A binder for this site on a CcdB family protein from Sphingomonas sp. faces a mixed chemical surface. Arginines and a glutamate call for partners of opposite signs, exposed backbone calls for well-aligned hydrogen bonds, and valines and prolines offer small nonpolar patches among them. The binder is an antibody Fv, numbered sequentially along each chain. All structures and binding effects described here are computed, and none is measured.

Target sequence: MAQFDAVKLRSGEFVVVLQSDLVDYLPTRLVAPLVPIDEAPSKVDRLNPIVTIDGRQYLIAVHLAATVPARQIGPTEMMLRDYDFMIKAALDILISGF

Starting design: VH: EVQLVESGGGLVQPKGSLKLSCAASGFLFSAYPMNWVRQAPGKGLEWVARINIEAWGYATYYADSVKDRFTISRDDSQSMLYLQMNNLKTEDTAMYYCVRRNKVFTADGESYTFDYWGQGTLVTVSA VL: DIQMTQSTSSLSASLGDRVTISCRASQDISNDLNWYQQKPDGTVKVLIYYASNLHSGVPSRFSGSGSGTDYSLTISNLEQEDIATYFCQQVFEVPNTFGGGTKLEIK

Structure prediction before any mutation:
């Protein structure tokens, strides 16, 4: 379970881990929901990147980021590291406005 | 005062259908995941289904015993939880409880509890 | 799925006694264990969350302990109102399974 991994929580929710590996000693993890969508939008919203996992499309709901107990992090479904600039840019919009 | 009131139970024949309702009041319903839990006569408690809140895409989860036969849903504007039960079996005979899932804080972070339960509605599936 | 076992299905005790109800999980559940009381009229209330935390409004004669796979609910100074069935539940993973229950009677 590394930063930008897509994981299923033991409680059932599908999320991407936003937490840096340098602070993985904490009992909590910052995550964002992975929300399935039926079709790709014609315009990409920079706050909510779209990713493909096992042939399905998901919106990363960065504005709904929340903490969960680290013990709830399940096995990695996919590593989303190739999307790291896109995800960080979305966080920058939320935190800094641009 | 949190209140959960179930309705819609009754007598139904096998392979029949029934829809349960739960009216919620006294709290912001849209902020809480909701569950159905059942208890067969003289037996223990069995978790049946959960529906998450809008922020998690209203994701649903089912016990294997009811998967593909039962559908949980919610209407946040009316503060209502539902359970559509299809292809009913005698094994589905039980008291059905509407239950709120709450996040609680602990010294180690957080955990969850089923903190408020309705009085239940009885479903009897009999030939 | 995680199996929750309450080895004692019923027990009888006197007013003022101290009783302990056991619950065992089929795997480590990291203290994600709750206790519930079901009164004879069917009313269910949460007593303990996260193995040992008292829910608001629950009398201090109730306490929870344990870790890993083994957990206990202790009731000290039994009162008549404690006649009920007590259930443990794991909330570590879906499905959030319950133990079979322990019925407490006052003799």
């Amino acid at each position: 379970m590394a930063q930008f991994d897509a994981v299923k929580l033991r409680s059932g929710e599908f999320v991407v881990v936003l937490q840096s590996d340098l602070v993985d000693y904490l009992p909590t993890r910052l995550v964002a929901p992975l929300v399935p969508i039926d079709e790709a939008p014609s315009k990409v919203d920079r706050l909510n990147p779209i990713v493909t996992i096992d042939g399905r499309q998901y919106l990363i709901a960065v504005h709904l980021a929340a903490t969960v107990p680290a013990r709830q992090i399940g096995p990695t479904e996919m590593m989303l590291r190739d999307y790291d600039f896109m995800i960080k840019a979305a966080l920058d919009i939320l935190i800094s406005g641009f | 005062e949190v209140q959960l009131v179930e309705s819609g139970g009754g007598l139904v024949q096998p392979k029949g259908s029934l829809k349960l309702s739960c009216a919620a009041s006294g709290f912001l319903f849209s902020a809480y995941p909701m569950n159905w839990v059942r208890q067969a006569p003289g037996k223990g408690l069995e978790w049946v289904a959960r529906i998450n809140i809008e922020a998690w895409g209203y994701a649903t989860y089912y016990a294997d015993s009811v998967k593909d036969r039962f559908t949980i849903s919610r209407d946040d504007s009316q503060s209502m939880l539902y359970l559509q039960m299809n292809n009913l079996k005698t094994e589905d005979t039980a008291m059905y409880y509407c239950v709120r899932r709450n996040k609680v804080f602990t010294a180690d972070g957080e955990s969850y509890t089923f903190d408020y339960w309705g009085q239940g509605t009885l479903v009897t599936v009999s030939a | 799925d995680i199996q929750m076992t309450q080895s004692t299905s019923s027990l009888s005790a006197s007013l003022g006694d101290r009783v302990t109800i056991s619950c065992r999980a089929s795997q480590d559940i990291s203290n994600d264990l709750n206790w519930y009381q079901q009164k004879p009229d069917g009313t269910v209330k949460v007593l303990i969350y996260y193995a040992s935390n008292l829910h608001s409004g629950v009398p201090s004669r109730f306490s929870g302990s344990g870790s890993g796979t083994d957990y206990s609910l202790t009731i000290s100074n039994l009162e008549q109102e404690d006649i009920a069935t007590y259930f443990c539940q794991q909330v570590f993973e879906v499905p959030n399974t319950f133990g079979g229950g322990t019925k407490l009677e006052i003799k």

In the starting model, target E13 forms a salt bridge with heavy R101 and a hydrogen bond with heavy N52, while heavy W56 packs alongside. Target R10 pairs with light E93, and target R71 with light D32. Each trial mutates the baseline, meaning the best design so far, which at first is the starting design.

## Trial 1

Mutating heavy R to N at position 101 and light F to Y at position 92 makes predicted binding far weaker. In the baseline, heavy R101 in CDR-H3 pairs with target E13, while light F92 in CDR-L3 rests against target R10 and hydrogen bonds through its backbone to target Q72. The variant cannot be placed reliably, so its contacts are unknown. Short, neutral asparagine cannot supply the salt bridge, which is one plausible cost.

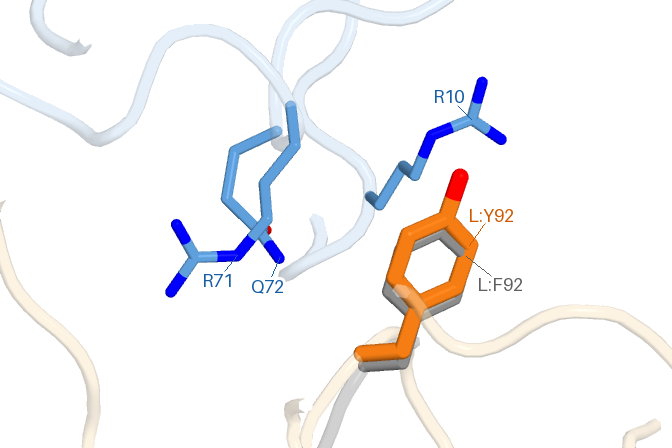
Light F to Y at position 92, with the old side chain in gray, the new one in orange and target R10, R71 and Q72 in blue. The close-ups each come from a single predicted structure, whose polar contacts are dashed; the description keeps to bonds found in a majority of the models.

## Trial 2

With light F to Q at position 92 and light E to Q at position 93, the design is far less likely to bind, by the model. Both original CDR-L3 residues lie against target R10, and light E93 also balances its charge. No dependable complex emerges, but the glutamines presumably leave this arginine without either its aromatic surface or its acidic partner.

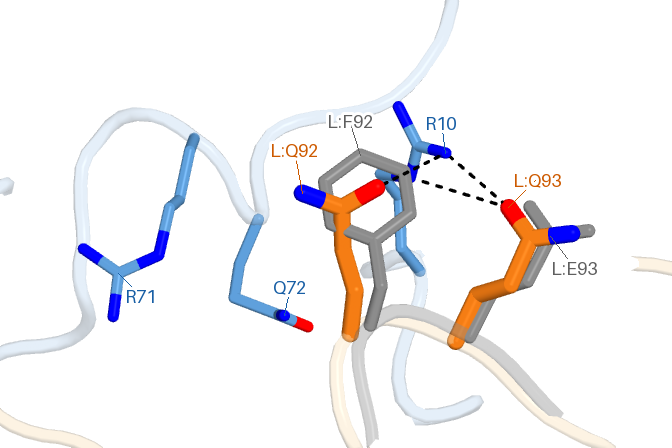
Light F to Q at position 92 and E to Q at position 93, beside target R10, R71 and Q72.

## Trial 3

Light D to K at position 32, paired with light Y to D at position 50, weakens predicted binding. Target R71 originally pairs with light D32 in CDR-L1 and leans on light Y50 in CDR-L2. The variant's placement is uncertain. Lysine may repel the arginine, and an acid on the neighboring loop apparently does not compensate.

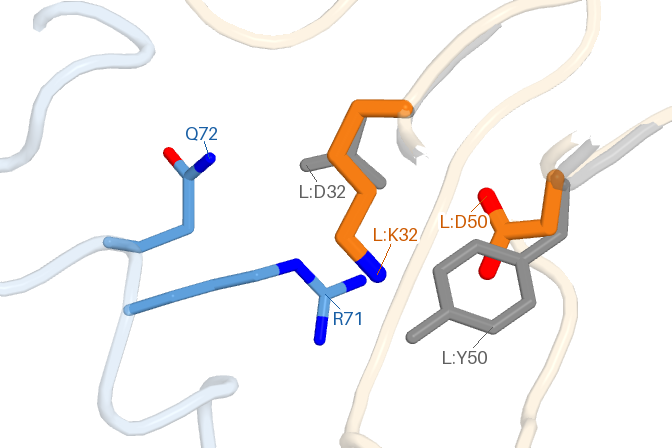
Light D to K at position 32 and Y to D at position 50, overlaid on the baseline pose near target R71 and Q72.

## Trial 4

After heavy S to T at position 111 and light F to W at position 92, predicted binding is much weaker. Heavy S111 in CDR-H3 only grazes target R71, whereas light F92 engages target R10 and Q72. The larger indole might crowd that region, but without a trustworthy pose neither mutation can be singled out.

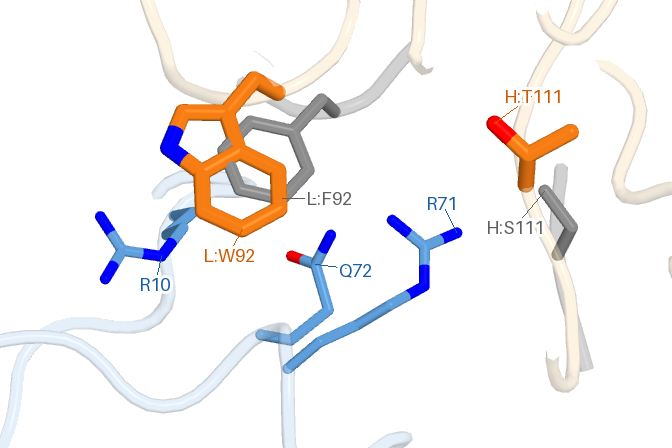
Light F to W at position 92 and heavy S to T at position 111, with target R10, R71 and Q72.

## Trial 5

Heavy N to F at position 52 and light D to N at position 32 leave the design less likely to bind, by the model. Phenylalanine cannot reproduce the hydrogen bond from heavy N52 in CDR-H2 to target E13. Asparagine keeps the shape of light D32 but lacks the charge that pairs with target R71. Either loss could matter, and the new contacts remain unresolved.

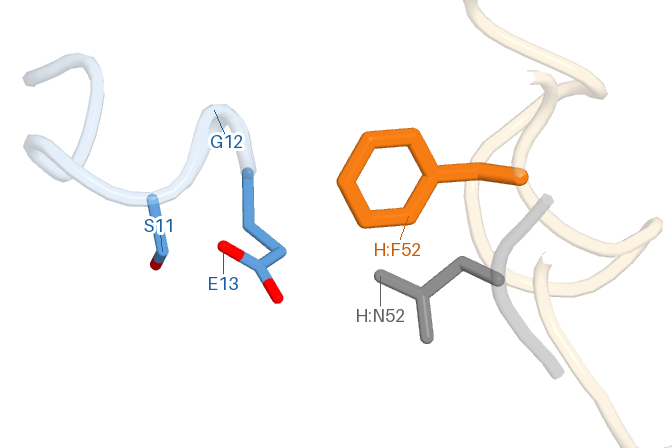
Heavy N to F at position 52, near target S11, G12 and E13.

## Trial 6

Combining heavy R to F at position 101 with light Y to R at position 50 gives weaker predicted binding. The first removes the positive partner of target E13, and the second puts a positive charge where tyrosine lay against target R71. Poorer charge matching is a reasonable inference, although the model settles on no clear arrangement.

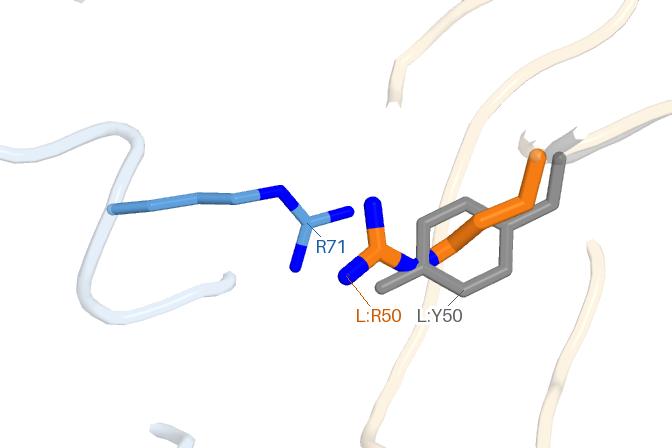
Light Y to R at position 50, with target R71.

## Trial 7

The variant with heavy N to Y at position 52 and heavy E to Q at position 110 is less likely to bind, by the model. Heavy E110 in CDR-H3 touches target P69 and bonds to target R71 through its backbone, roles that glutamine could in principle keep. Tyrosine may be too bulky to replace heavy N52 beside target E13, but no reliable structure confirms this.

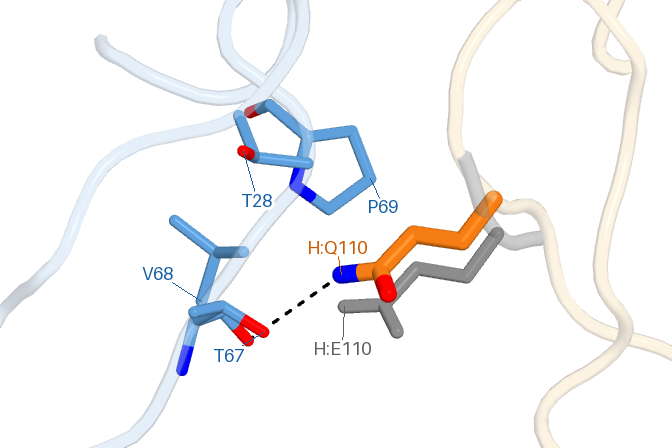
Heavy E to Q at position 110, near target T28, T67, V68 and P69.

## Trial 8

With light D to E at position 32 and light V to G at position 94, predicted binding is weaker. Light V94 in CDR-L3 contacts target S11 and shares a main-chain hydrogen bond with target R10. Glycine removes the side chain and may loosen the loop, while the longer acid may sit poorly against target R71. The pose is too uncertain to test either idea.

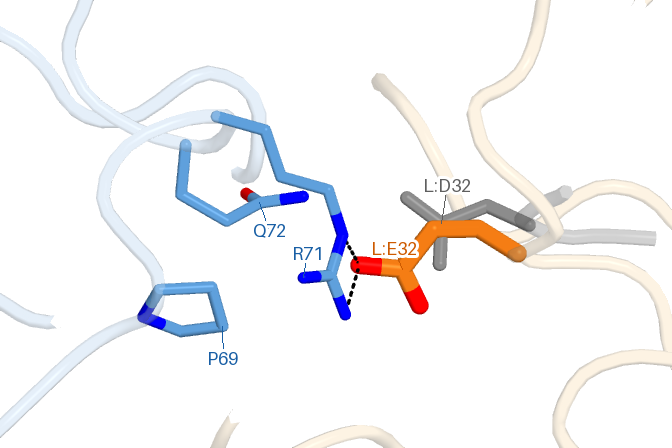
Light D to E at position 32, with target P69, R71 and Q72.

## Trial 9

Mutating heavy E to T at position 110 and heavy S to N at position 111 weakens predicted binding. The original pair meets target P69 and R71, with the serine contributing only a glancing contact. Branched threonine could alter the backbone that bonds to the arginine, but the variant has no dependable pose and the cause stays open.

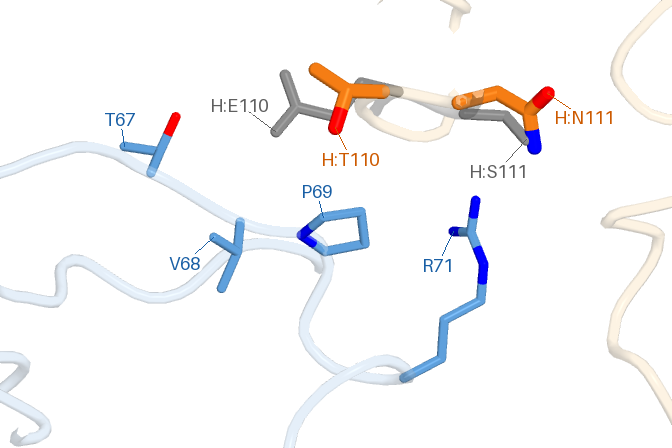
Heavy E to T at position 110 and S to N at position 111, beside target T67, V68, P69 and R71.

## Trial 10

Heavy D to N at position 108 and light F to V at position 92 make the design less likely to bind, by the model. Heavy D108 in CDR-H3 only brushes target P27 and R71 in the baseline. The new interface is undetermined, but neutralizing this acid may reduce attraction to the arginine, and valine offers target R10 less surface than phenylalanine does.

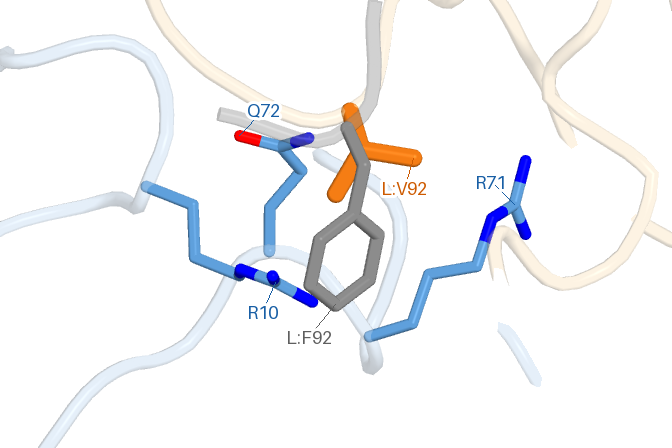
Light F to V at position 92, near target R10, R71 and Q72.

## Trial 11

Introducing heavy D to W at position 108 and light D to W at position 32 yields weaker predicted binding. Both mutations remove acids near target R71, including its salt-bridge partner. Tryptophan can stack on arginine, but no convincing complex forms in the model, suggesting that aromatic bulk is a poor substitute for charge here.

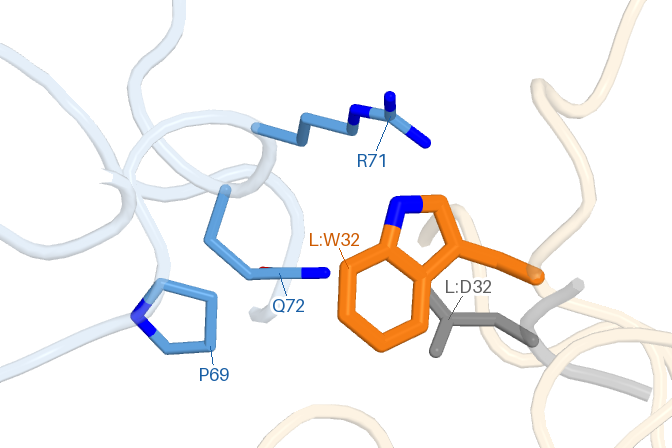
Light D to W at position 32, beside target P69, R71 and Q72.

## Trial 12

With light D to S at position 32 and light F to L at position 92, the design is less likely to bind, by the model. Serine gives up the ion pair with target R71, and leucine presents no flat ring to target R10. Polarity and hydrophobicity alone may not suffice, although the variant's contacts cannot be assigned.

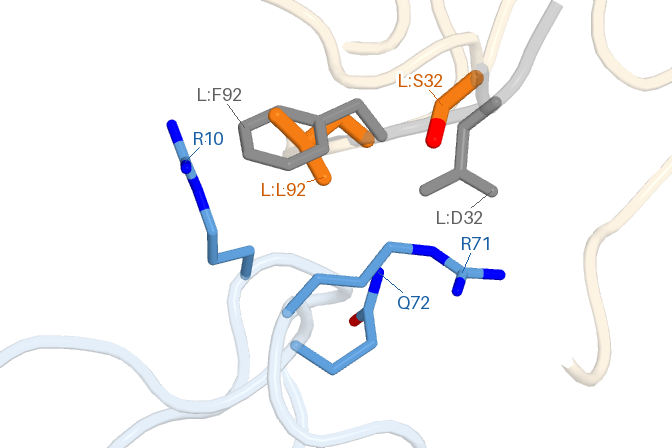
Light F to L at position 92 and D to S at position 32, with target R10, R71 and Q72.

## Trial 13

Heavy E to W at position 110, together with light F to W at position 92, makes predicted binding weaker. The mutations enlarge residues that lie against target P69 and R10, respectively. Crowding is plausible and would agree with trial 4, but the model offers no secure placement in which to see it.

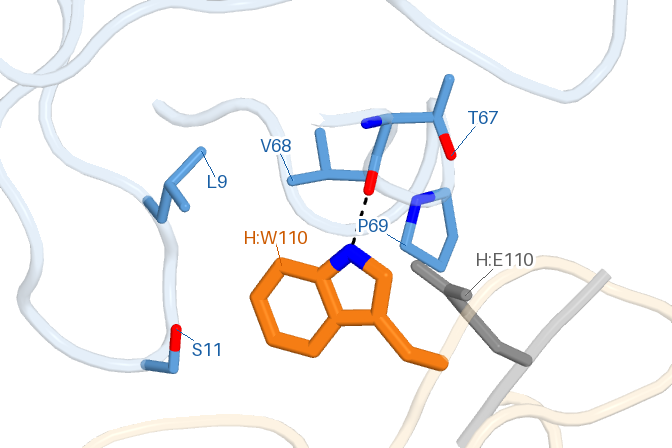
Heavy E to W at position 110, near target L9, S11, T67, V68 and P69.

## Trial 14

Mutating heavy W to F at position 56 and light V to I at position 94 makes predicted binding stronger. In CDR-H2, the smaller ring stays against target E13 and P33 but no longer reaches target V15. Light I94 preserves both the main-chain bond to target R10 and the contact with target S11.

Each mutation keeps the chemical class while adjusting size. A better fit is possible, though these contacts do not explain the gain or show which mutation provides it. Both enter the baseline.

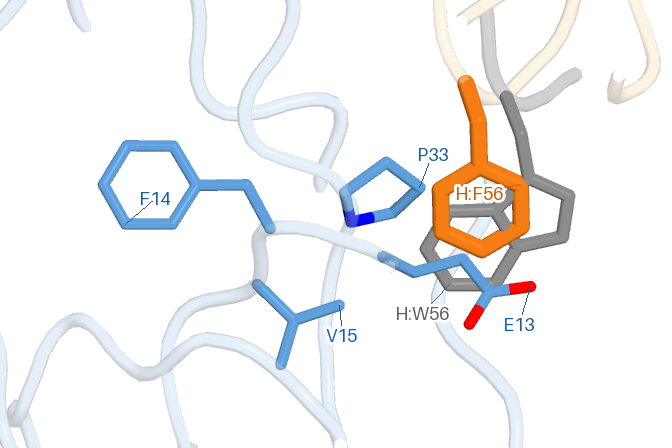
Heavy W to F at position 56, with target E13, F14, V15 and P33.

## Trial 15

With heavy E to A at position 54 and heavy E to G at position 110, the design is more likely to bind, by the model. Heavy position 54, in CDR-H2, has no persistent target contact before or after. In the current baseline, heavy E110 hydrogen bonds to target T67 and lies against T67 and P69. Glycine gives these up but retains the backbone bond to target R71. That arginine also gains a bond from the backbone of heavy D108 and loses its contact with light F92.

Glycine may let CDR-H3 settle differently, or removing negative charge may help. The two mutations are not tested apart, and both are carried forward.

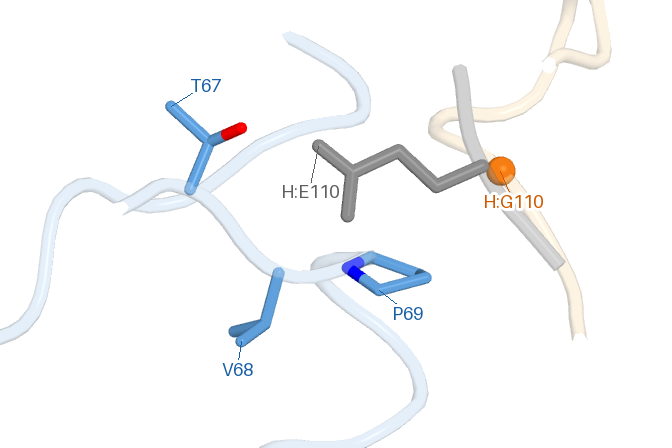
Heavy E to G at position 110, beside target T67, V68 and P69.

## Trial 16

Heavy G to Y at position 110 and light D to S at position 32 give far weaker predicted binding. Tyrosine keeps the backbone bond to target R71, lies along target T67, V68 and P69, and bonds to the T67 backbone, which heavy K103 releases. Light S32 hydrogen bonds to target R71 in place of the former salt bridge. Elsewhere, heavy D108 trades its backbone bond to that arginine for a salt bridge, light Y50 gains a hydrogen bond to it, and heavy Y61 gains one to the backbone of target G12.

Added contacts therefore need not improve a design. Losing the charge of light D32 or the flexibility of heavy G110 may outweigh them, and the baseline is unchanged.

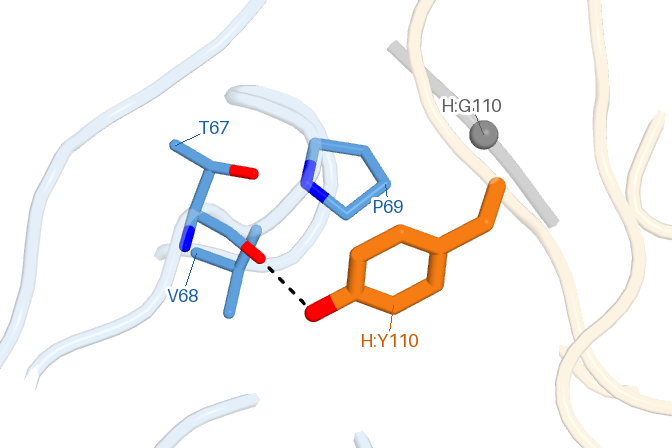
Heavy G to Y at position 110, with target T67, V68 and P69.

## Trial 17

After heavy P to A at position 33 and heavy I to T at position 53, predicted binding is stronger. Neither position, in CDR-H1 and CDR-H2 respectively, holds a lasting target contact in either design. Elsewhere, heavy D108 switches from a backbone bond to a salt bridge with target R71, and light F92 again rests against that arginine. The effect is probably indirect, perhaps through loop shape, and cannot be assigned to either mutation. Both join the baseline.

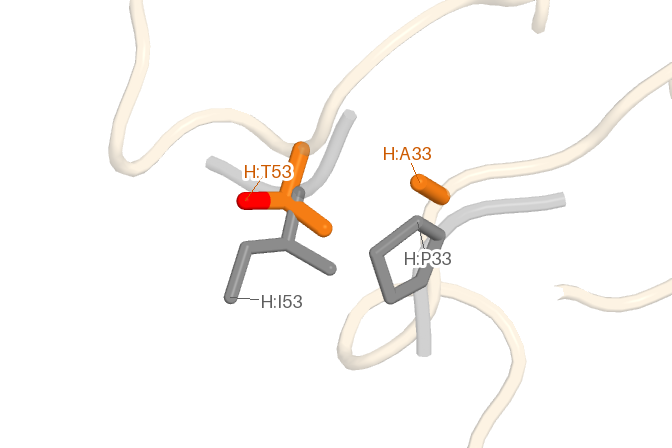
Heavy P to A at position 33 and I to T at position 53, with no target residue near enough to be drawn.

## Trial 18

Heavy R to Q at position 101 and light F to Y at position 92 leave the design far less likely to bind, by the model. Glutamine loses the salt bridge to target E13 and makes no stable contact in its place. Light Y92 keeps the contacts with target R10 and Q72 and adds a hydrogen bond to R10, but no longer lies against target R71. The lost ion pair is a likely contributor, consistent with trials 1 and 6, although tyrosine may also carry a cost. Neither mutation is kept.

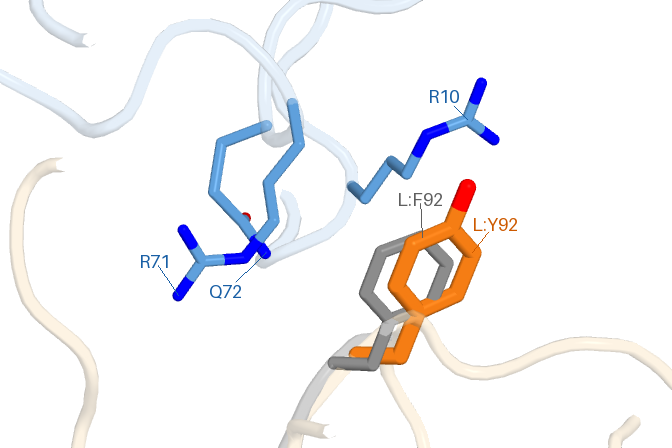
Light F to Y at position 92, near target R10, R71 and Q72.

## The resulting design

The best design comes from trial 17, and its predicted binding is far stronger than that of the starting design. It carries heavy A33, T53, A54, F56 and G110, together with light I94. Its interface is modelled with moderate confidence.

Final design: VH: EVQLVESGGGLVQPKGSLKLSCAASGFLFSAYAMNWVRQAPGKGLEWVARINTAAFGYATYYADSVKDRFTISRDDSQSMLYLQMNNLKTEDTAMYYCVRRNKVFTADGGSYTFDYWGQGTLVTVSA VL: DIQMTQSTSSLSASLGDRVTISCRASQDISNDLNWYQQKPDGTVKVLIYYASNLHSGVPSRFSGSGSGTDYSLTISNLEQEDIATYFCQQVFEIPNTFGGGTKLEIK

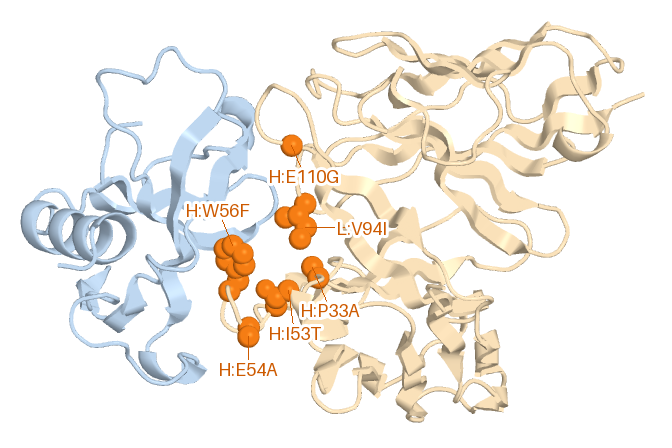
The whole final complex, with the target in pale blue, the binder in pale orange and side chains that differ from the start as orange spheres.

The predictions favor a binder that answers each of the site's main charges. Target E13 takes a positive partner at heavy R101 and a compact hydrogen-bonding one at heavy N52. Target R71 takes short acids at light D32 and heavy D108, and target R10 takes an acid at light E93, with the plain aromatic ring of light F92 against both arginines. Heavy R50 and K103 bond to the target backbone at S11 and T67, respectively, and framework residue heavy Y61 covers target G12.

Around these contacts, the predictions favor phenylalanine at heavy 56, a branched nonpolar side chain at light 94, glycine at heavy 110, and small residues at heavy 33, 53 and 54. Because mutations come in pairs, each single-position preference remains an inference. The predicted changes to avoid are removing or reversing the paired charges, replacing light F92 even with another aromatic, charging light 50, and placing bulky rings at heavy 52 or 110.